Substitutions in an antibody Fv against lipoate--protein ligase

The target is lipoate--protein ligase from Sulfolobaceae, possibly a single domain of it: MDVFKVNLMLCEKVFRSKQGKTVILRVYFDGKIEKVEITGDFFADEKDLEMLEKYLRDLKIPKIEIIGFDPEEILEKIKDCL

The starting Fv, with its heavy (H:) and light (L:) chains each numbered sequentially: VH: QVQLQESGPGLVKPSETLSLTCTVSGFSISDDFVHWVRQAPGKGLEWLGVILSVENPNYNTPFTSRLTISVDTSKNQFSLKLSSVTAADTAVYYCARERDAILDHWGQGTLVTVSS VL: EIVLTQSPDFQSVTPKEKVTITCRASQSVFRVLHWYQQKPDQSPKLLIKHATTLESGIPSRFSGSGSGTDFTLTINSLEAEDAATYYCQQSLKEPITFGQGTKLEIK

Nothing here is measured in the laboratory; every structure and every effect on binding is a model's prediction.

1. Problem: Is the Fv a worse binder after L:L92Y than the starting sequence is? Solution: No, it is predicted to bind better. In CDR-L3, L:L92 rests against target T22 and makes a backbone hydrogen bond to it. Tyrosine keeps both contacts, extends across target I24, G40 and D41, and hydrogen-bonds to the G40 backbone. L:V32 loses its packing with target T22, and L:E94 with target R16, but the reach of a ring with a polar tip apparently outweighs this. The mutant becomes the parent sequence.

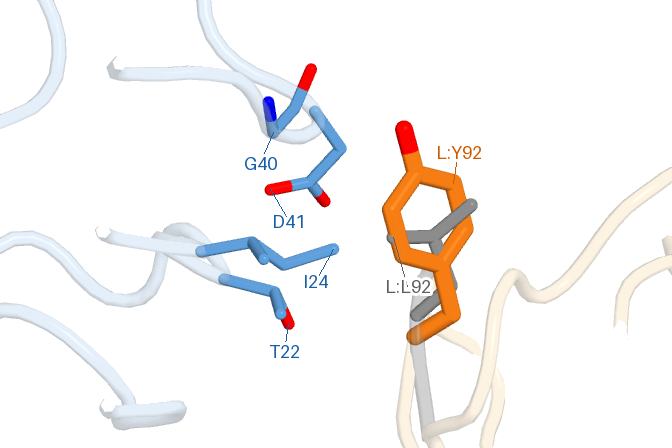
L:L92Y beside target T22, I24, G40 and D41, with the old side chain gray, the new one orange and target residues blue. These views use one predicted model apiece and draw its polar contacts as dashes; the text follows the consensus of the predictions, so the two can differ.

2. Problem: Does H:D100M impair binding to the target? Solution: Yes, predicted binding is severely impaired. H:D100, in CDR-H3, forms a salt bridge with K77 on a target helix. Methionine has no charge to offer the lysine and only grazes target V14 and F15, so it probably gives up the ion pair for very little.

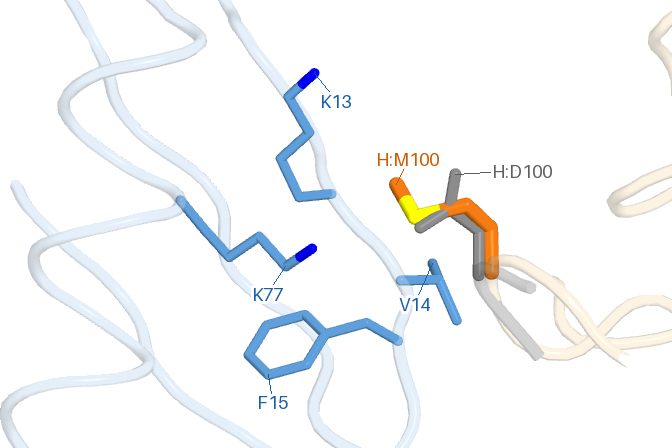
H:D100M with target K13, V14, F15 and K77.

3. Problem: Say whether H:A101W hurts or helps binding. Solution: It hurts badly, by prediction. The small H:A101 of CDR-H3 sits against target F15. With tryptophan, the Fv cannot be placed reliably on the target. The indole may be too large for the space, though there are no dependable new contacts to confirm it.

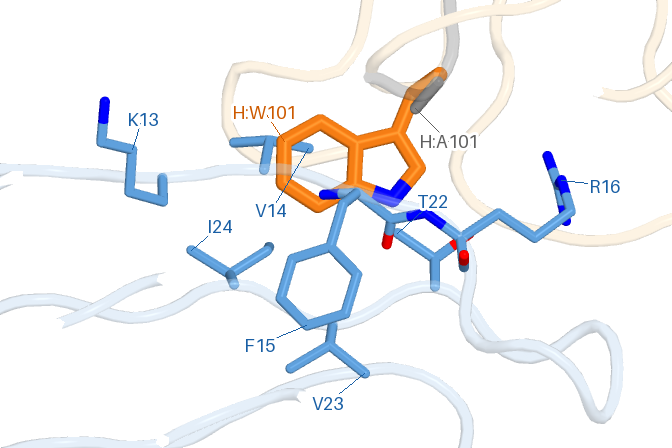
The H:A101W mutant laid onto the parent's pose, with target K13 to R16 and T22 to I24.

4. Problem: Would the Fv bind better or worse after L:Y92N? Solution: Far worse, the model suggests. L:Y92 spans target T22, I24, G40 and D41, whereas the asparagine mutant has no trustworthy bound arrangement. Leucine and tyrosine both support the complex, so this position seems to need more nonpolar surface than a short amide provides.

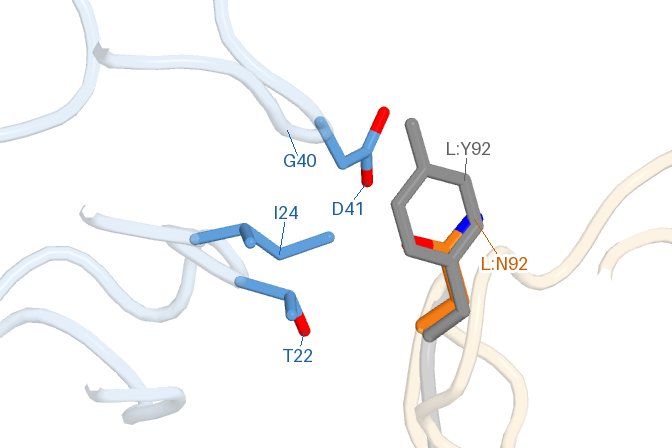
L:Y92N with target T22, I24, G40 and D41.

5. Problem: What is the net effect on binding when the parent sequence takes L:F30D? Solution: A predicted net gain. In CDR-L1, phenylalanine leans on target I24; aspartate keeps that contact and adds a salt bridge to R26 along the same target strand. Elsewhere, L:E94 regains its packing with target R16, while L:Y92 loses its packing with target T22. The new charge pair is the likeliest source of the gain, and the substitution is carried forward.

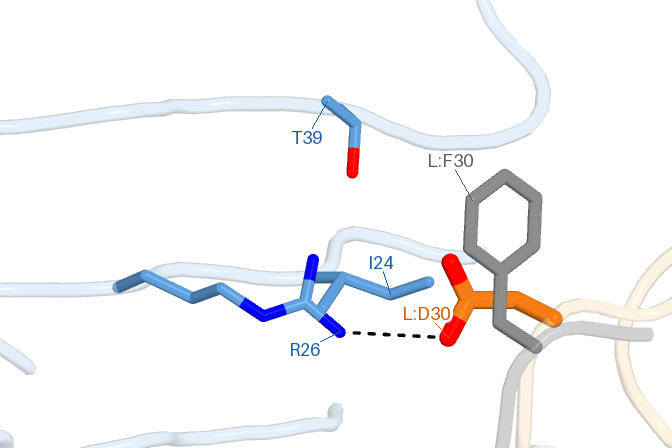
L:F30D with target I24, R26 and T39.

6. Problem: Say whether H:V50I raises binding. Solution: It does, in the model. H:V50, in CDR-H2, hardly reaches target R16. Isoleucine, one carbon larger, settles against the arginine, although L:E94 again stops doing so. A closer fit from the heavy chain plausibly explains the improvement, and this mutant is the new parent sequence.

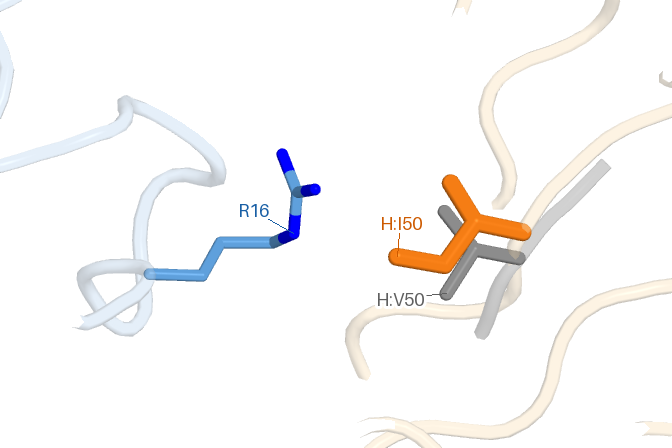
H:V50I with target R16.

7. Problem: Is the L:D30S mutant a worse binder than the parent sequence? Solution: Yes, it is expected to bind much worse. The contact with target I24 and the bridge to R26 disappear, and the Fv shifts so that serine meets target L82 and hydrogen-bonds to its backbone. H:I50, L:R31 and L:V32 lose their packing with target R16, E12 and I24, respectively. Since uncharged phenylalanine also holds the pose, losing I24 may matter alongside losing the charge.

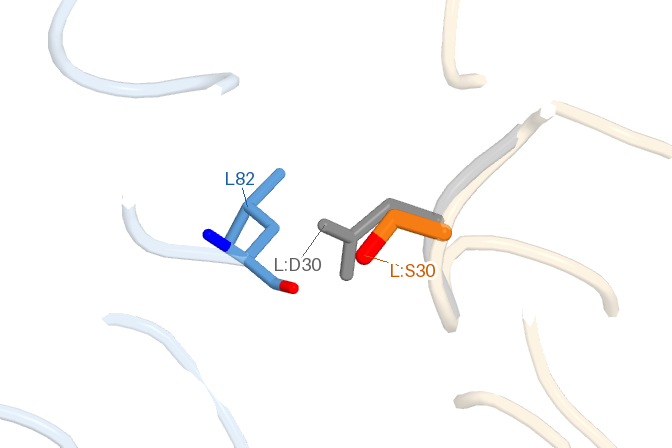
L:D30S with target L82, the parent laid onto the mutant's pose.

8. Problem: Does L:R31K impair binding? Solution: No, computed binding stays about the same. This CDR-L1 residue forms a salt bridge with target E12 as either arginine or lysine, while its packing moves from E12 to target V14. A positive charge on a long side chain appears sufficient. With no clear gain, the parent sequence keeps arginine.

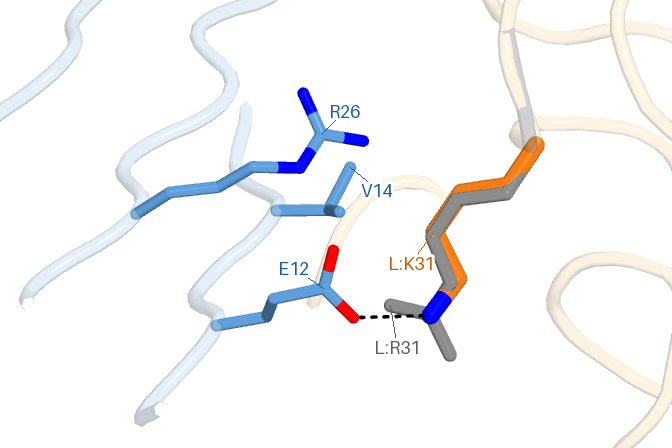
L:R31K with target E12, V14 and R26.

9. Problem: Say whether H:I50V together with L:D30E hurts or helps. Solution: The pair is predicted to hurt. H:V50 draws back from target R16. L:E30 retains the contacts with target I24 and R26 and adds a hydrogen bond to target T39. Meanwhile, L:E94 regains packing with target R16, and L:R31 loses it with target E12. Undoing the earlier isoleucine gain is a plausible cost, but glutamate is not tested alone, so its share is unknown. Neither substitution is kept.

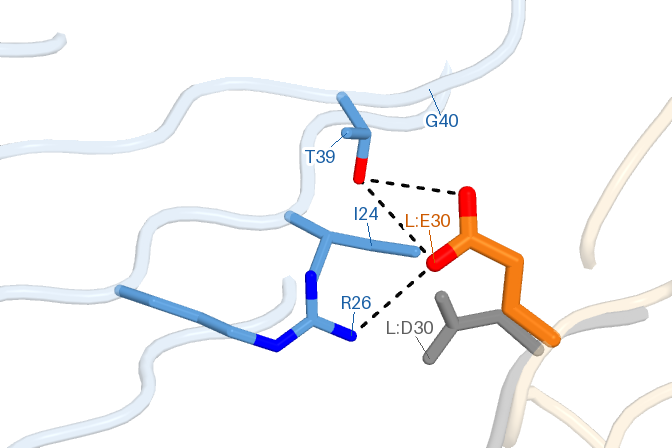
L:D30E with target I24, R26, T39 and G40.

10. Problem: Would binding be better or worse after H:D100Y? Solution: Much worse, according to the prediction. The bridge to target K77 is gone and the Fv docks differently, with tyrosine against target K32 and R57 and a backbone hydrogen bond to target D58. These contacts belong to another arrangement, which suggests that the aspartate helps hold the original one.

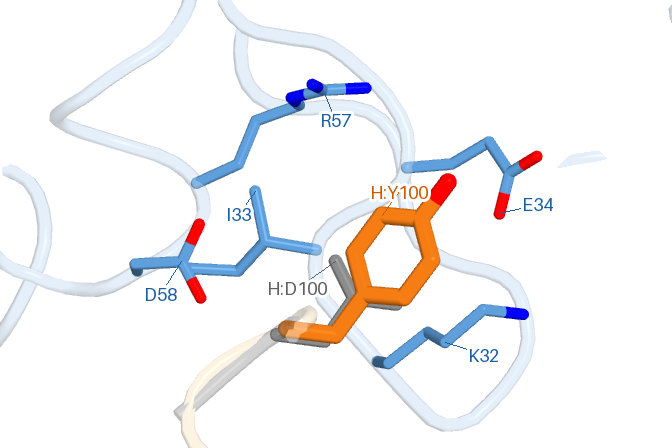
H:D100Y with target K32, I33, E34, R57 and D58, the parent laid onto the mutant's pose.

11. Problem: What is the net effect of introducing L:S91H? Solution: A large net loss in modelled binding. Histidine preserves the backbone hydrogen bond from this CDR-L3 position to target T22, but the Fv shifts and H:I50 comes away from target R16. The ring probably needs more room than the serine's site allows.

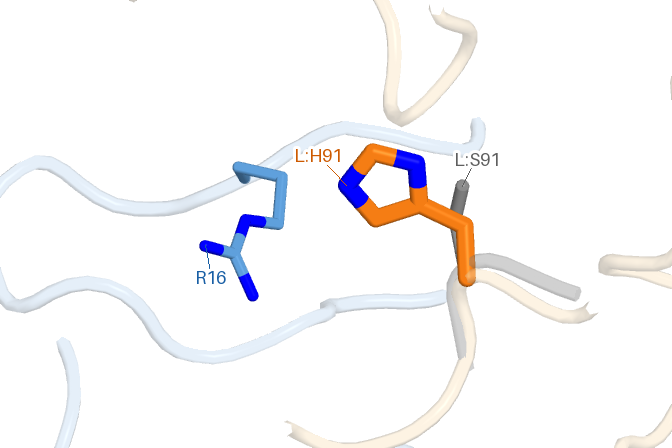
L:S91H with target R16.

12. Problem: Say whether L:H50V combined with L:I96L raises binding. Solution: It does, by prediction. In CDR-L2, L:H50 lies against target V14, whereas valine only brushes V14 and E12. In CDR-L3, L:I96 and its leucine replacement both make marginal contact with target R16. L:V32 recovers its packing with target T22, hinting at better seating, but the contacts do not really explain the gain, and neither substitution can be credited alone. Both enter the parent sequence.

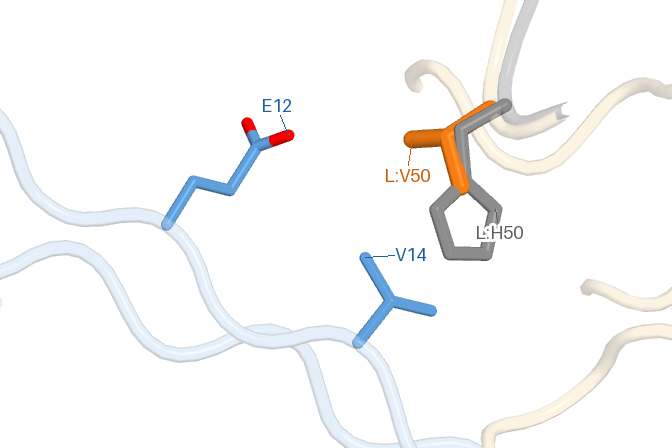
L:H50V with target E12 and V14.

13. Problem: Is the Fv a worse binder after H:D100V than the parent sequence is? Solution: Yes, far worse in the model. Like methionine, valine gives up the salt bridge with target K77 and merely skims target V14 and F15. A compact nonpolar residue fails just as a long one does, which points to charge more than size.

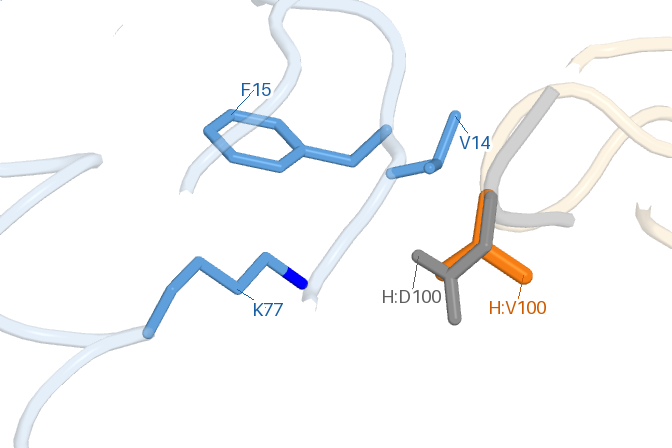
H:D100V with target V14, F15 and K77.

14. Problem: Does H:H35Y impair binding? Solution: Yes, binding is predicted to weaken. H:H35, in CDR-H1, scarcely meets target R16, while tyrosine hydrogen-bonds to it. L:S91 also gains a backbone hydrogen bond to R16, and H:A101 gains packing with target F15. However, L:Y92 loses its hydrogen bond to the target G40 backbone. Perhaps making room for the larger ring costs more than the added contacts repay, and histidine stays.

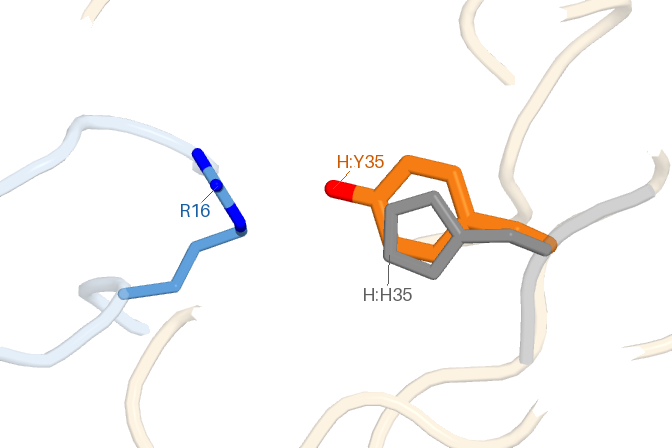
H:H35Y with target R16.

15. Problem: Say whether H:E98D hurts or helps. Solution: Neither; expected binding is similar. In CDR-H3, both acids lie against target R16 and form a salt bridge with it. The flexible arginine can presumably accommodate a partner one carbon shorter. The parent sequence retains glutamate.

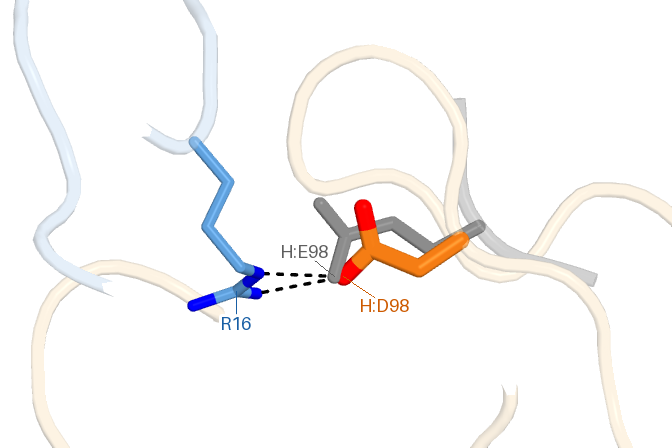
H:E98D with target R16.

16. Problem: Would the Fv bind better or worse after H:D100K? Solution: Far worse, as computed. The acid paired with target K77 becomes a like charge, which would probably repel it. The Fv adopts a different pose, where the lysine makes only glancing contact with target G40, F42, F43 and E46.

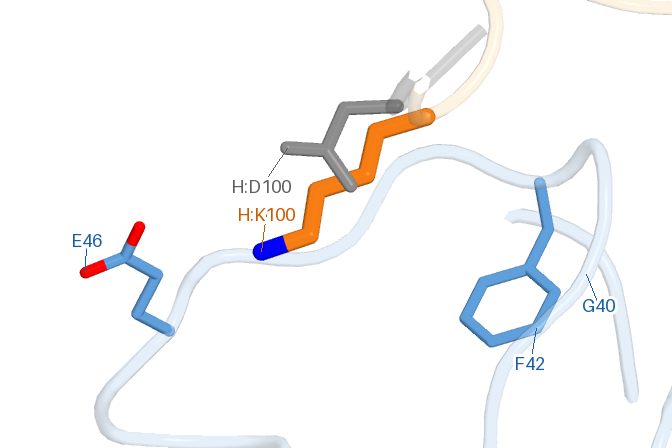
H:D100K with target G40, F42 and E46, the parent laid onto the mutant's pose.

17. Problem: What is the net effect of L:S91R on binding? Solution: A heavy predicted loss. L:S91 makes a backbone hydrogen bond to target T22, but with arginine no convincing complex emerges. Crowding would account for both this result and the histidine one, and a positive charge near target R16 may add to the penalty.

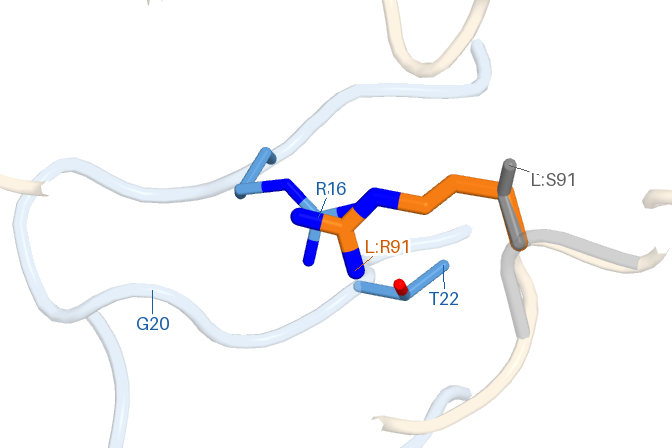
The L:S91R mutant laid onto the parent's pose, with target R16, G20 and T22.

The best design overall is mutant 12, which carries H:V50I, L:F30D, L:H50V, L:L92Y and L:I96L. Its interface is modelled with confidence, and it is predicted to bind far better than the starting Fv: VH: QVQLQESGPGLVKPSETLSLTCTVSGFSISDDFVHWVRQAPGKGLEWLGIILSVENPNYNTPFTSRLTISVDTSKNQFSLKLSSVTAADTAVYYCARERDAILDHWGQGTLVTVSS VL: EIVLTQSPDFQSVTPKEKVTITCRASQSVDRVLHWYQQKPDQSPKLLIKVATTLESGIPSRFSGSGSGTDFTLTINSLEAEDAATYYCQQSYKEPLTFGQGTKLEIK

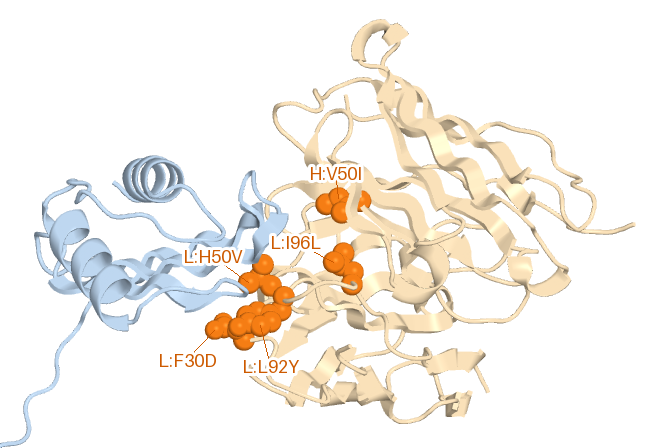
The whole final complex, with the target pale blue, the Fv pale orange and the side chains that differ from the start as orange spheres.

What, then, does this target want? The predictions favor complementary charges: an acid at H:98 for target R16, aspartate at H:100 for target K77, and arginine or lysine at L:31 for target E12. They also favor aspartate at L:30 for target R26, even though it ends up near the like charge of E12.

Around those pairs, they favor tyrosine at L:92, covering target I24 and G40 and bonding to the G40 backbone. L:S91 and L:Y92 make backbone hydrogen bonds to target T22, and L:V32 lies across target V14, T22 and I24. H:S30, H:F33, H:L52 and L:K93, all unvaried here, meet target K18, R16, G20 and D41, respectively. Isoleucine is preferred to valine at H:50, although its R16 contact is not evident in the final model, and L:V50 with L:L96 is favored as a pair.

The predictions argue against nonpolar, aromatic or positive replacements for H:D100, against bulk at L:91 and H:101, and against serine at L:30, asparagine at L:92 and tyrosine at H:35. They favor added contacts only where the Fv keeps its pose and its salt bridges, and even then an extra hydrogen bond is no guarantee of a gain.